# Editing a minibinder against a Phytophthora RXLR effector

Target, an RXLR effector family protein from Phytophthora: MQILHFGENARSLFMLDKPSEKRLRLVIALKKAPLSVDAWLELMRYPLTGNSAKYNKIRLLKRALTCVDSLEARQTAGYTEMCIMLAKLSDTEAGVRQHFHEMKKRRVGEKQPLLYEEEAAFDSC

Starting minibinder, 69 residues: MISPKELKKLIDELFKSLDLSEEKKKIARSFYSQYVKFKKKSKKKNDKDGDDDLDDIIWGMALFLLDDP

Computed backbone of the complex, before any changes:
């Protein structure tokens, strides 16, 4: 009986809280197989709450887009969403516009309503 | 409440499926050690802003593992 209690206590001491564990397991899965747009996008939906999180997320977005890039991937909603996330993290209006320009040049999300909705929202500011 | 030995076992278990060098494992352990230390500090201060710093630690570990050429 006491051995079972000791085992349970040891297990609880070793476990992260559930949201942190899920994030780390997602990171581990991406390290093994970095070609999933959906997995990268799931990681990118975690909030930016730390002081350096913005720059870390910018670097991770660029890595994700590089890893998954193909003509086919560029037409997916997930790839388009990550490109928009990266654009919105620019510090300047000119930077945001340059990102949208480059997306059009590369034909990212040509049929995705999200792209046109987000560009229109930015222009009305 | 986690000992250094227990922390090492936890990190080793989480990363056992990755073929990381011992140098990279040491760096990964340092991120989790910061997480545990900060969690103890947040409990002591009862500070919700501590969750933002914990988030920074997790994002830093993600960058370390995934932005490797």
């Amino acid at each position: 009986m006491q051995i079972l209690h000791f085992g349970e206590n040891a297990r609880s001491l070793f476990m992260l809280d559930k949201p942190s564990e899920k994030r780390l397991r997602l990171v581990i899965a991406l390290k093994k197989a970095p070609l999933s747009v959906d997995a990268w996008l799931e990681l990118m939906r975690y909030p930016l709450t730390g002081n350096s999180a913005k720059y870390n997320k910018i670097r991770l977005l660029k890595r994700a887009l590089t890893c998954v890039d193909s003509l086919e991937a560029r037409q997916t909603a997930g790839y388009t969403e990550m490109c928009i996330m990266l654009a919105k993290l620019s510090d300047t209006e000119a930077g945001v516009r340059q990102h949208f320009h480059e997306m059009k040049k590369r034909r990212v999300g040509e049929k995705q309503p999200l792209l046109y909705e987000e560009e229109a929202a930015f222009d009305s500011c | 409440m986690i000992s250094p030995k227990e922390l090492k076992k936890l990190i080793d278990e989480l990363f056992k499926s990755l073929d990381l060098s011992e140098e990279k494992k040491k760096i990964a352990r340092s991120f989790y050690s910061q997480y545990v230390k900060f969690k103890k500090k947040s409990k002591k201060k009862n500070d919700k802003d501590g969750d933002d710093d914990l988030d920074d630690i997790i994002w830093g570990m993600a960058l370390f593992l995934l932005d490797d050429p």

The site was largely helical. It combined the target's hydrophobic Leu24, Val27, Ile28 and Leu60, its basic Arg23, Lys31 and Arg59, and its loop from Thr49 to Ser52. The starting binder met this surface mainly through helix 3, with further contacts from helices 1 and 2. All structures and binding effects here are predictions from computer models of the interface, not measurements.

## 1. M1N/L10I/L63F

With M1N/L10I/L63F, predicted binding was stronger than for the starting design. In binder helix 3, Phe63 kept leucine's contacts with the target's Asn56, Arg59 and Leu60, offering them a broader, flatter surface. In helix 1, Ile10 settled against target Ser12 and Leu13, where Leu10 had only grazed Phe14. The binder's terminal Asn1 made no lasting contact. Improved packing may explain the gain, though no edit can be credited alone. This mutant became the baseline.

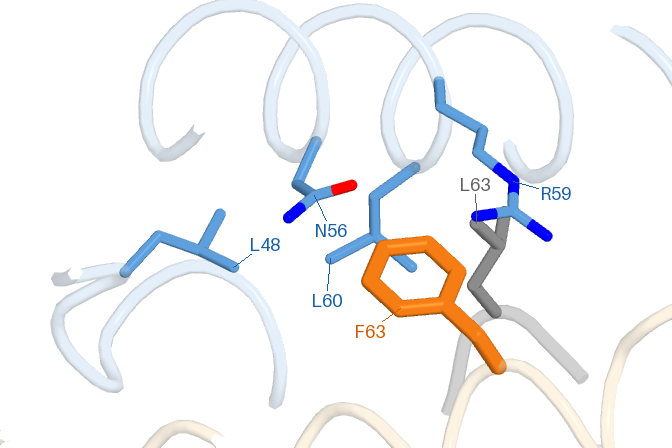
L63F beside target Asn56, Arg59 and Leu60, with the old side chain gray, the new one orange and target residues blue. Dashes in these pictures mark polar contacts in a single prediction; the description keeps to bonds found in a majority of the models.

## 2. M61F/L65I

The M61F/L65I mutant was a poorer predicted binder and was dropped. In baseline helix 3, Met61 lay against target Leu24, while Leu65 touched target Val27 and hydrogen-bonded through its backbone to Lys31. The mutant could not be placed reliably. Both replacements were hydrophobic, so a rigid ring or a β-branched side chain may have been the wrong shape.

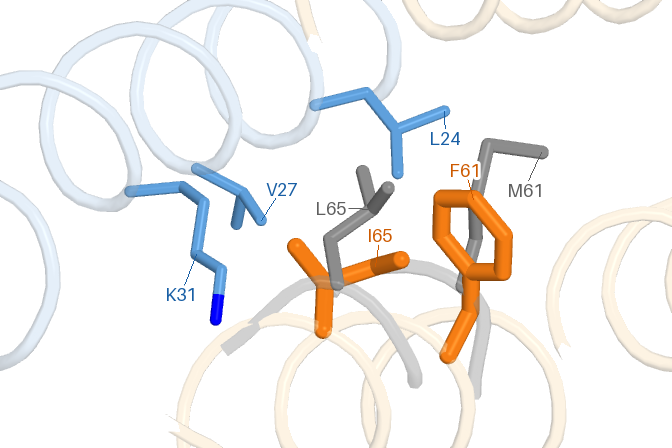
M61F/L65I with target Leu24, Val27 and Lys31.

## 3. Y35Q/F63W

Y35Q/F63W was predicted to destabilize the complex greatly, and the baseline stood. Binder Tyr35, in helix 2, had contacted target Leu16 and hydrogen-bonded to Asp17 and Ser20. Glutamine removed that ring, while tryptophan added bulk where binder Phe63 had fitted. Either could have hurt, but the mutant's pose was too uncertain to tell.

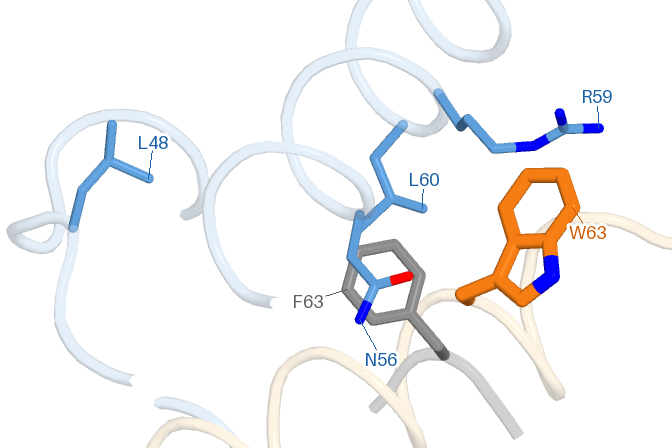
F63W with target Asn56, Arg59 and Leu60.

## 4. D67E

For D67E alone, the predicted effect was negative, so it was not kept. Asp67, at the end of binder helix 3, had formed a salt bridge with target Arg59. Glutamate preserved the charge and added one methylene, yet no dependable pose emerged. The contacts do not explain the loss.

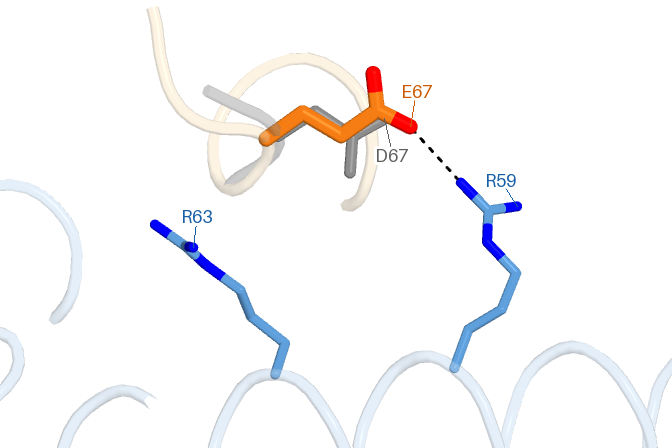
D67E with target Arg59 and Arg63.

## 5. E6M/Y32D

Predicted binding was far weaker with E6M/Y32D, which was discarded. Binder Glu6, in helix 1, had no steady partner, whereas Tyr32, in helix 2, rested on target Leu16 and hydrogen-bonded to the Ser12 backbone. A short, charged aspartate beside a leucine is a plausible culprit, but the edits were not separated and the mutant's placement was unreliable.

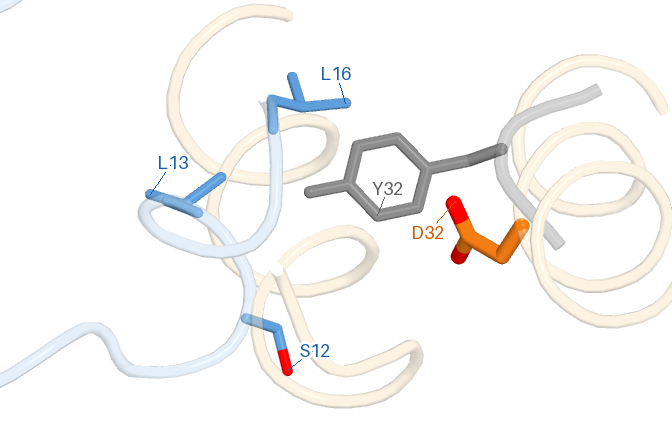
Y32D with target Ser12, Leu13 and Leu16, the mutant laid onto the earlier design's pose.

## 6. L14M/A62T

L14M/A62T gave a better predicted binder and became the baseline. In binder helix 1, Leu14 had touched target Leu13 and Ile28, and Met14 kept only Ile28. In helix 3, Thr62 met target Val27, as alanine had, with a larger side chain.

The pose also shifted. Binder Ile2 reached target Ser20 and Glu21, and binder Glu6 came near the like-charged Glu21. Binder Ile10, Phe15 and Ser17 lost their packing with target Leu13, Ile28 and Lys32, respectively. The gain may reflect this reseating as much as either side chain.

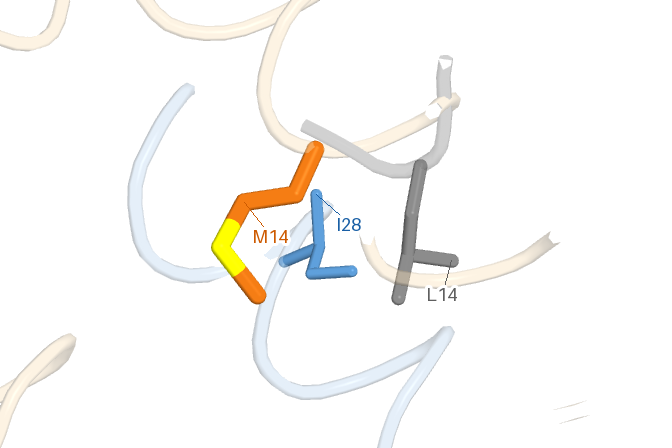
L14M with target Ile28, the old binder laid onto the new pose.

## 7. S17M/D55L/F63Y

The predicted effect of S17M/D55L/F63Y was strongly negative, and none of the edits was retained. In binder helix 3, Asp55 had made a salt bridge with target Arg23 and a hydrogen bond with Thr49, neither possible for a leucine side chain. Binder Tyr63 added a hydroxyl to the ring that had met target Leu60, and Met17 enlarged a marginal helix 1 contact. Without a trustworthy pose, the lost charge is only a suspect.

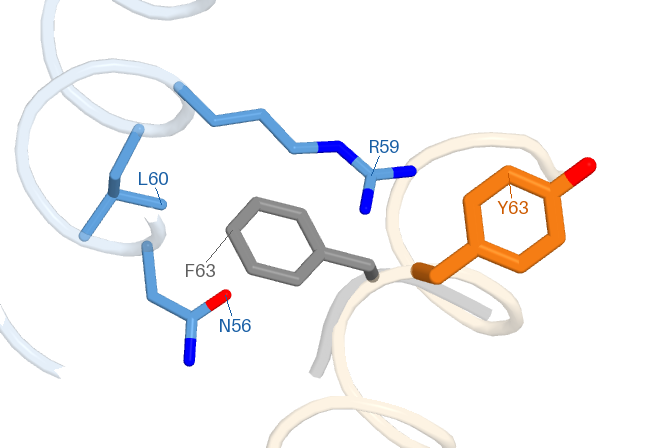
F63Y with target Asn56, Arg59 and Leu60, the mutant laid onto the earlier design's pose.

## 8. I2F/S17N

I2F/S17N made a much poorer predicted binder, leaving the baseline unchanged. Near the binder's N-terminus, Phe2 contacted target Ser20 and Glu21 as isoleucine had, and binder Asn17, like serine, only brushed target Ile28 and Lys32. Elsewhere, binder Glu6 traded its salt bridge with target Arg25 for one with Lys18, and binder Asp68 lost its backbone hydrogen bond to target Lys31. These indirect changes may have contributed, since the edited positions explain little.

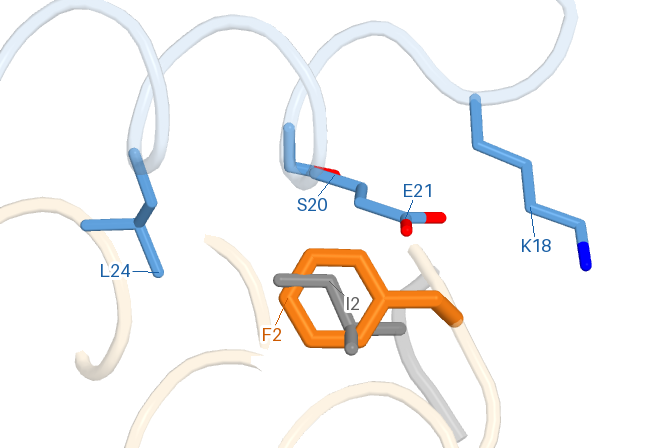
I2F with target Lys18, Ser20, Glu21 and Leu24.

## 9. L7I/D56A

L7I/D56A weakened predicted binding and was set aside. Asp56, in binder helix 3, had hydrogen-bonded to both the side chain and backbone of target Asn51, whereas alanine made no steady contact. In helix 1, Ile7 gave up leucine's faint contact with target Leu24. Binder Trp59 gained target Leu43 and Tyr46, but binder Glu6 again left target Arg25 for Lys18. Releasing the target loop may have outweighed the new packing.

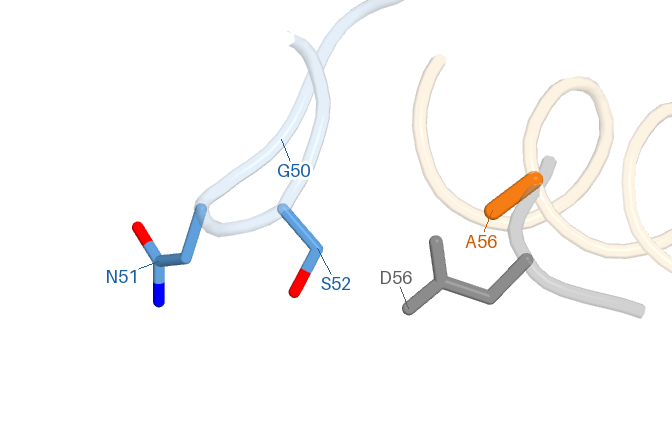
D56A with target Gly50, Asn51 and Ser52.

## 10. W59D

The single edit W59D was predicted to destabilize the complex severely and was rejected. Trp59, midway along binder helix 3, had lain against target Arg23, Asn56 and Leu60 and hydrogen-bonded to the Thr49 backbone. Aspartate formed a salt bridge with target Arg23, touched Leu48 and bonded to the Gly50 backbone, while binder Asp52 lost its hold on Gly50. The new polar contacts apparently could not replace the surface buried by the indole ring.

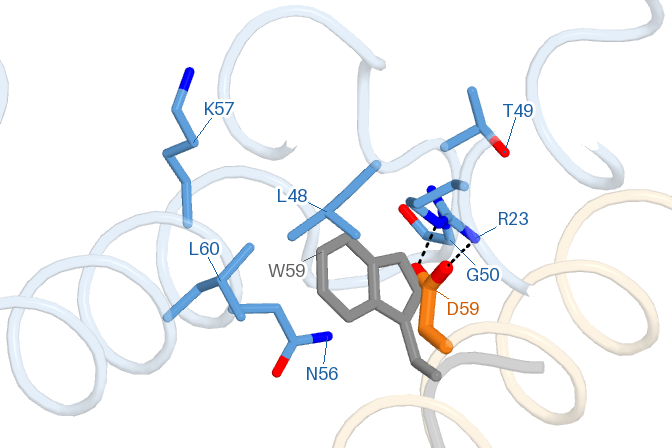
W59D with target Arg23, Thr49, Gly50, Asn56 and Leu60.

## 11. M14Q/M61A/F63L

With M14Q/M61A/F63L, predicted binding fell sharply, so the baseline stayed. Binder Met14, Met61 and Phe63 had covered target Ile28, Leu24 and Leu60, respectively. The first became polar and the others shrank, and no credible pose resulted. Reduced hydrophobic packing is a reasonable inference, though it cannot be divided among the edits.

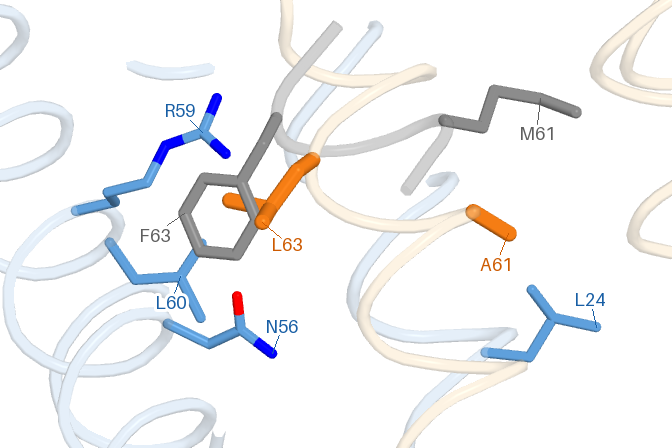
M61A/F63L with target Leu24, Asn56, Arg59 and Leu60.

## 12. I2T/D52S

The predicted effect of I2T/D52S was negative, and it was not carried forward. Binder Thr2 still touched target Glu21 and replaced isoleucine's packing against Ser20 with a hydrogen bond. Early in binder helix 3, Asp52 had contacted target Gly50 and bonded to its backbone, while serine merely skimmed Gly50 and Asn51. Smaller side chains may have left both positions more loosely fitted.

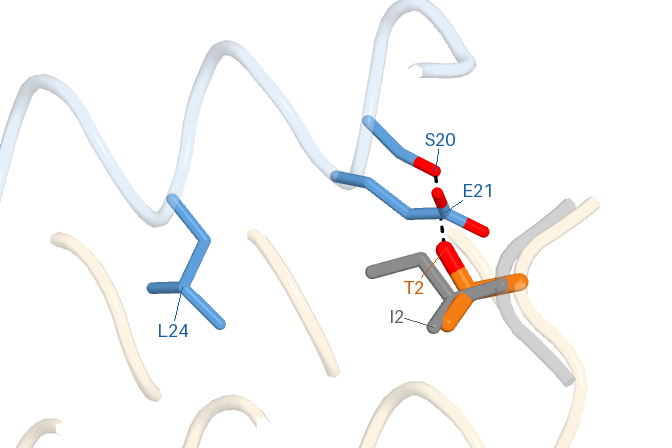
I2T with target Ser20, Glu21 and Leu24.

## 13. S17E/D53Y

S17E/D53Y was a poorer predicted binder than the baseline and was dropped. Binder Glu17 turned a glancing contact into a salt bridge with target Lys32. In binder helix 3, however, Tyr53 lost aspartate's hydrogen bond to target Asn51. Binder Asp52 also lost its bond to target Gly50, and binder Glu6 switched from target Arg25 to Lys18. A peripheral salt bridge may have been too little to offset a looser grip on the loop.

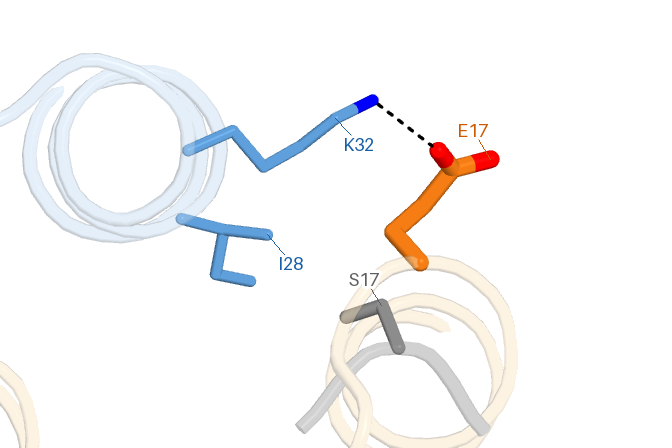
S17E with target Ile28 and Lys32.

## 14. F63Q/L66V

F63Q/L66V greatly weakened predicted binding, and the baseline held. In binder helix 3, Leu66 had reached target Val27 and Trp40, and Phe63 had covered target Asn56, Arg59 and Leu60. Valine is shorter than leucine and less suited to a helix, and glutamine lacks a nonpolar ring. Poorer filling of this patch is plausible, although the mutant's position remained uncertain.

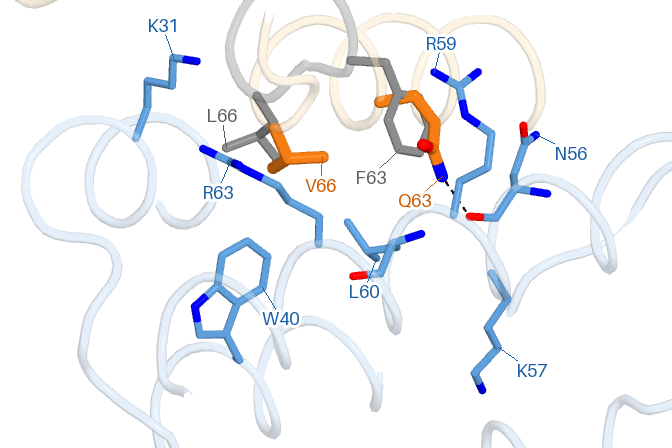
F63Q/L66V with target Trp40, Asn56, Arg59, Leu60 and Arg63.

## 15. D55E

D55E on its own was predicted to stabilize the complex, and it became the baseline. Binder Glu55 kept the salt bridge with target Arg23 and the packing against Thr49, though not aspartate's hydrogen bond to it, and extended to Gly50. Binder Trp59 also gained contact with target Leu48. The extra methylene probably let the acid fit better between the arginine and the loop.

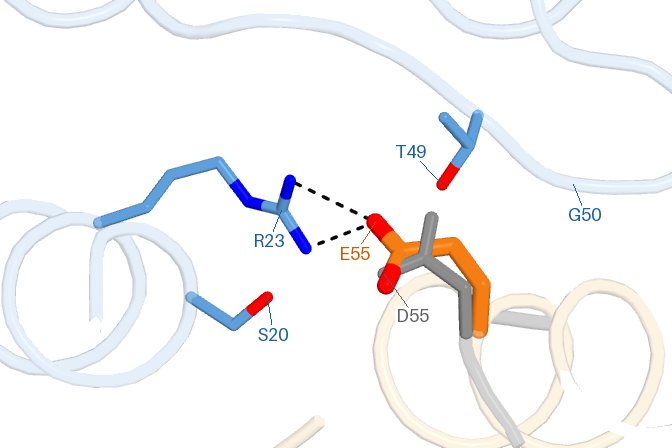
D55E with target Ser20, Arg23, Thr49 and Gly50.

## 16. D52K/D67E

For D52K/D67E the predicted effect was positive, and both edits joined the baseline. Binder Lys52 gave up aspartate's hydrogen bond to the target Gly50 backbone but lay along Gly50 and Asn51, while binder Glu55 lost its Gly50 contact. Binder Glu67 preserved the salt bridge with target Arg59. Because D67E alone had been unfavorable, the long lysine may have supplied the gain, but the baseline had changed in between and D52K was never tried alone.

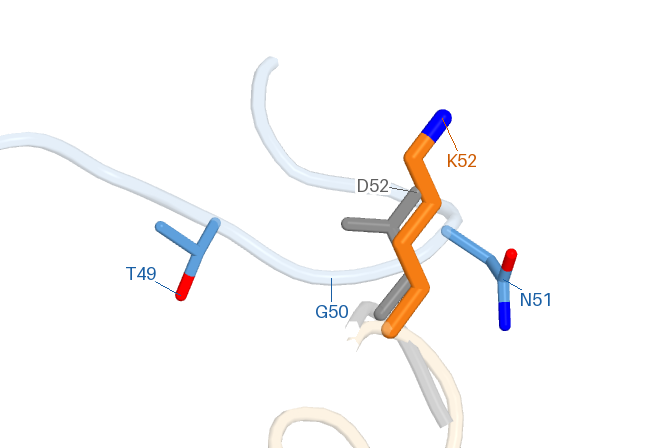
D52K with target Thr49, Gly50 and Asn51.

## 17. E13F/E55M

E13F/E55M was a far poorer predicted binder and was discarded. Glu13, in binder helix 1, had formed a salt bridge with target Arg25. Binder Glu55 had paired with target Arg23 and, in this baseline, hydrogen-bonded to Ser20 and Thr49. The mutant had no reliable pose. Its nonpolar replacements presumably left both arginines without these partners, though their separate costs are unknown.

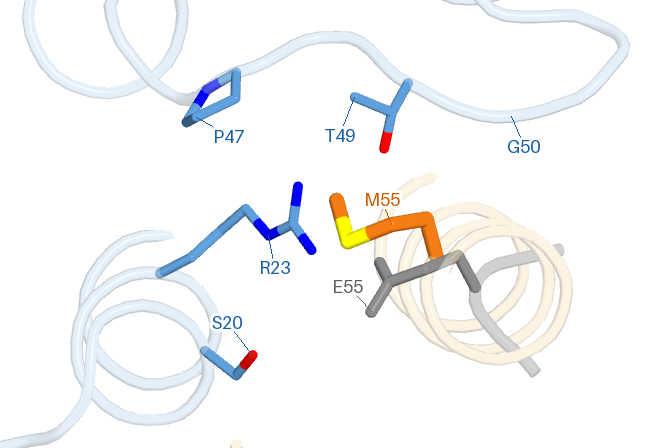
E55M with target Ser20, Arg23, Thr49 and Gly50.

## The final design

The best design was mutant 16, which carried M1N/L10I/L14M/D52K/D55E/A62T/L63F/D67E. It was a far better predicted binder than the start, and its interface was modelled with confidence.

Final sequence: NISPKELKKIIDEMFKSLDLSEEKKKIARSFYSQYVKFKKKSKKKNDKDGDKDLEDIIWGMTFFLLEDP

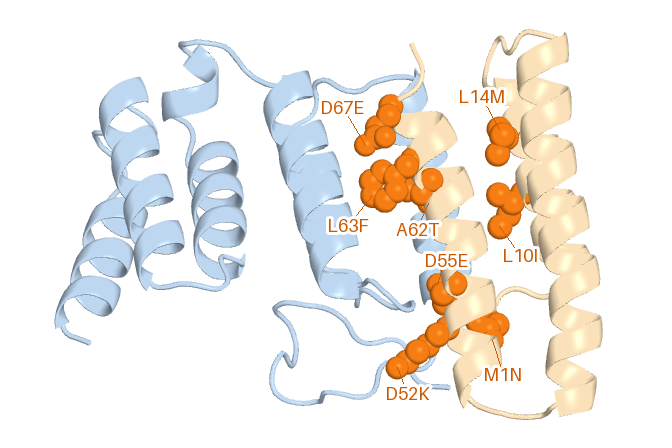
The final complex, with the target pale blue, the binder pale orange and side chains that differ from the start as orange spheres.

## What this target wants

The predictions favor a hydrophobic face on binder helix 3, built around Trp59 against target Arg23, Asn56 and Leu60. Beside it, Phe63 covered target Leu60, Met61 met Leu24, and Thr62, Leu65 and Leu66 gathered around Val27. Binder Ile10 added cover for target Leu24, and binder Met14 and Leu18 for Ile28. Every mutant that replaced Phe63 fared much worse, although each carried other edits.

Around this core, the predictions favor acids facing the target's arginines: binder Glu55 at Arg23, Glu6 and Glu13 at Arg25, and an acid at 67 for Arg59. Only at 55 did a single edit show glutamate to be preferable to aspartate. The target's Gly50–Asn51 loop appeared to suit hydrogen bonding from binder Asp53 and Asp56, with a long side chain at 52.

The predictions argue against shrinking the binder's hydrophobic contacts or making them polar, placing a nonpolar residue at 55, and stripping hydrogen bonds from target Asn51. A new salt bridge did not rescue mutants that gave up the tryptophan or loosened the loop contacts.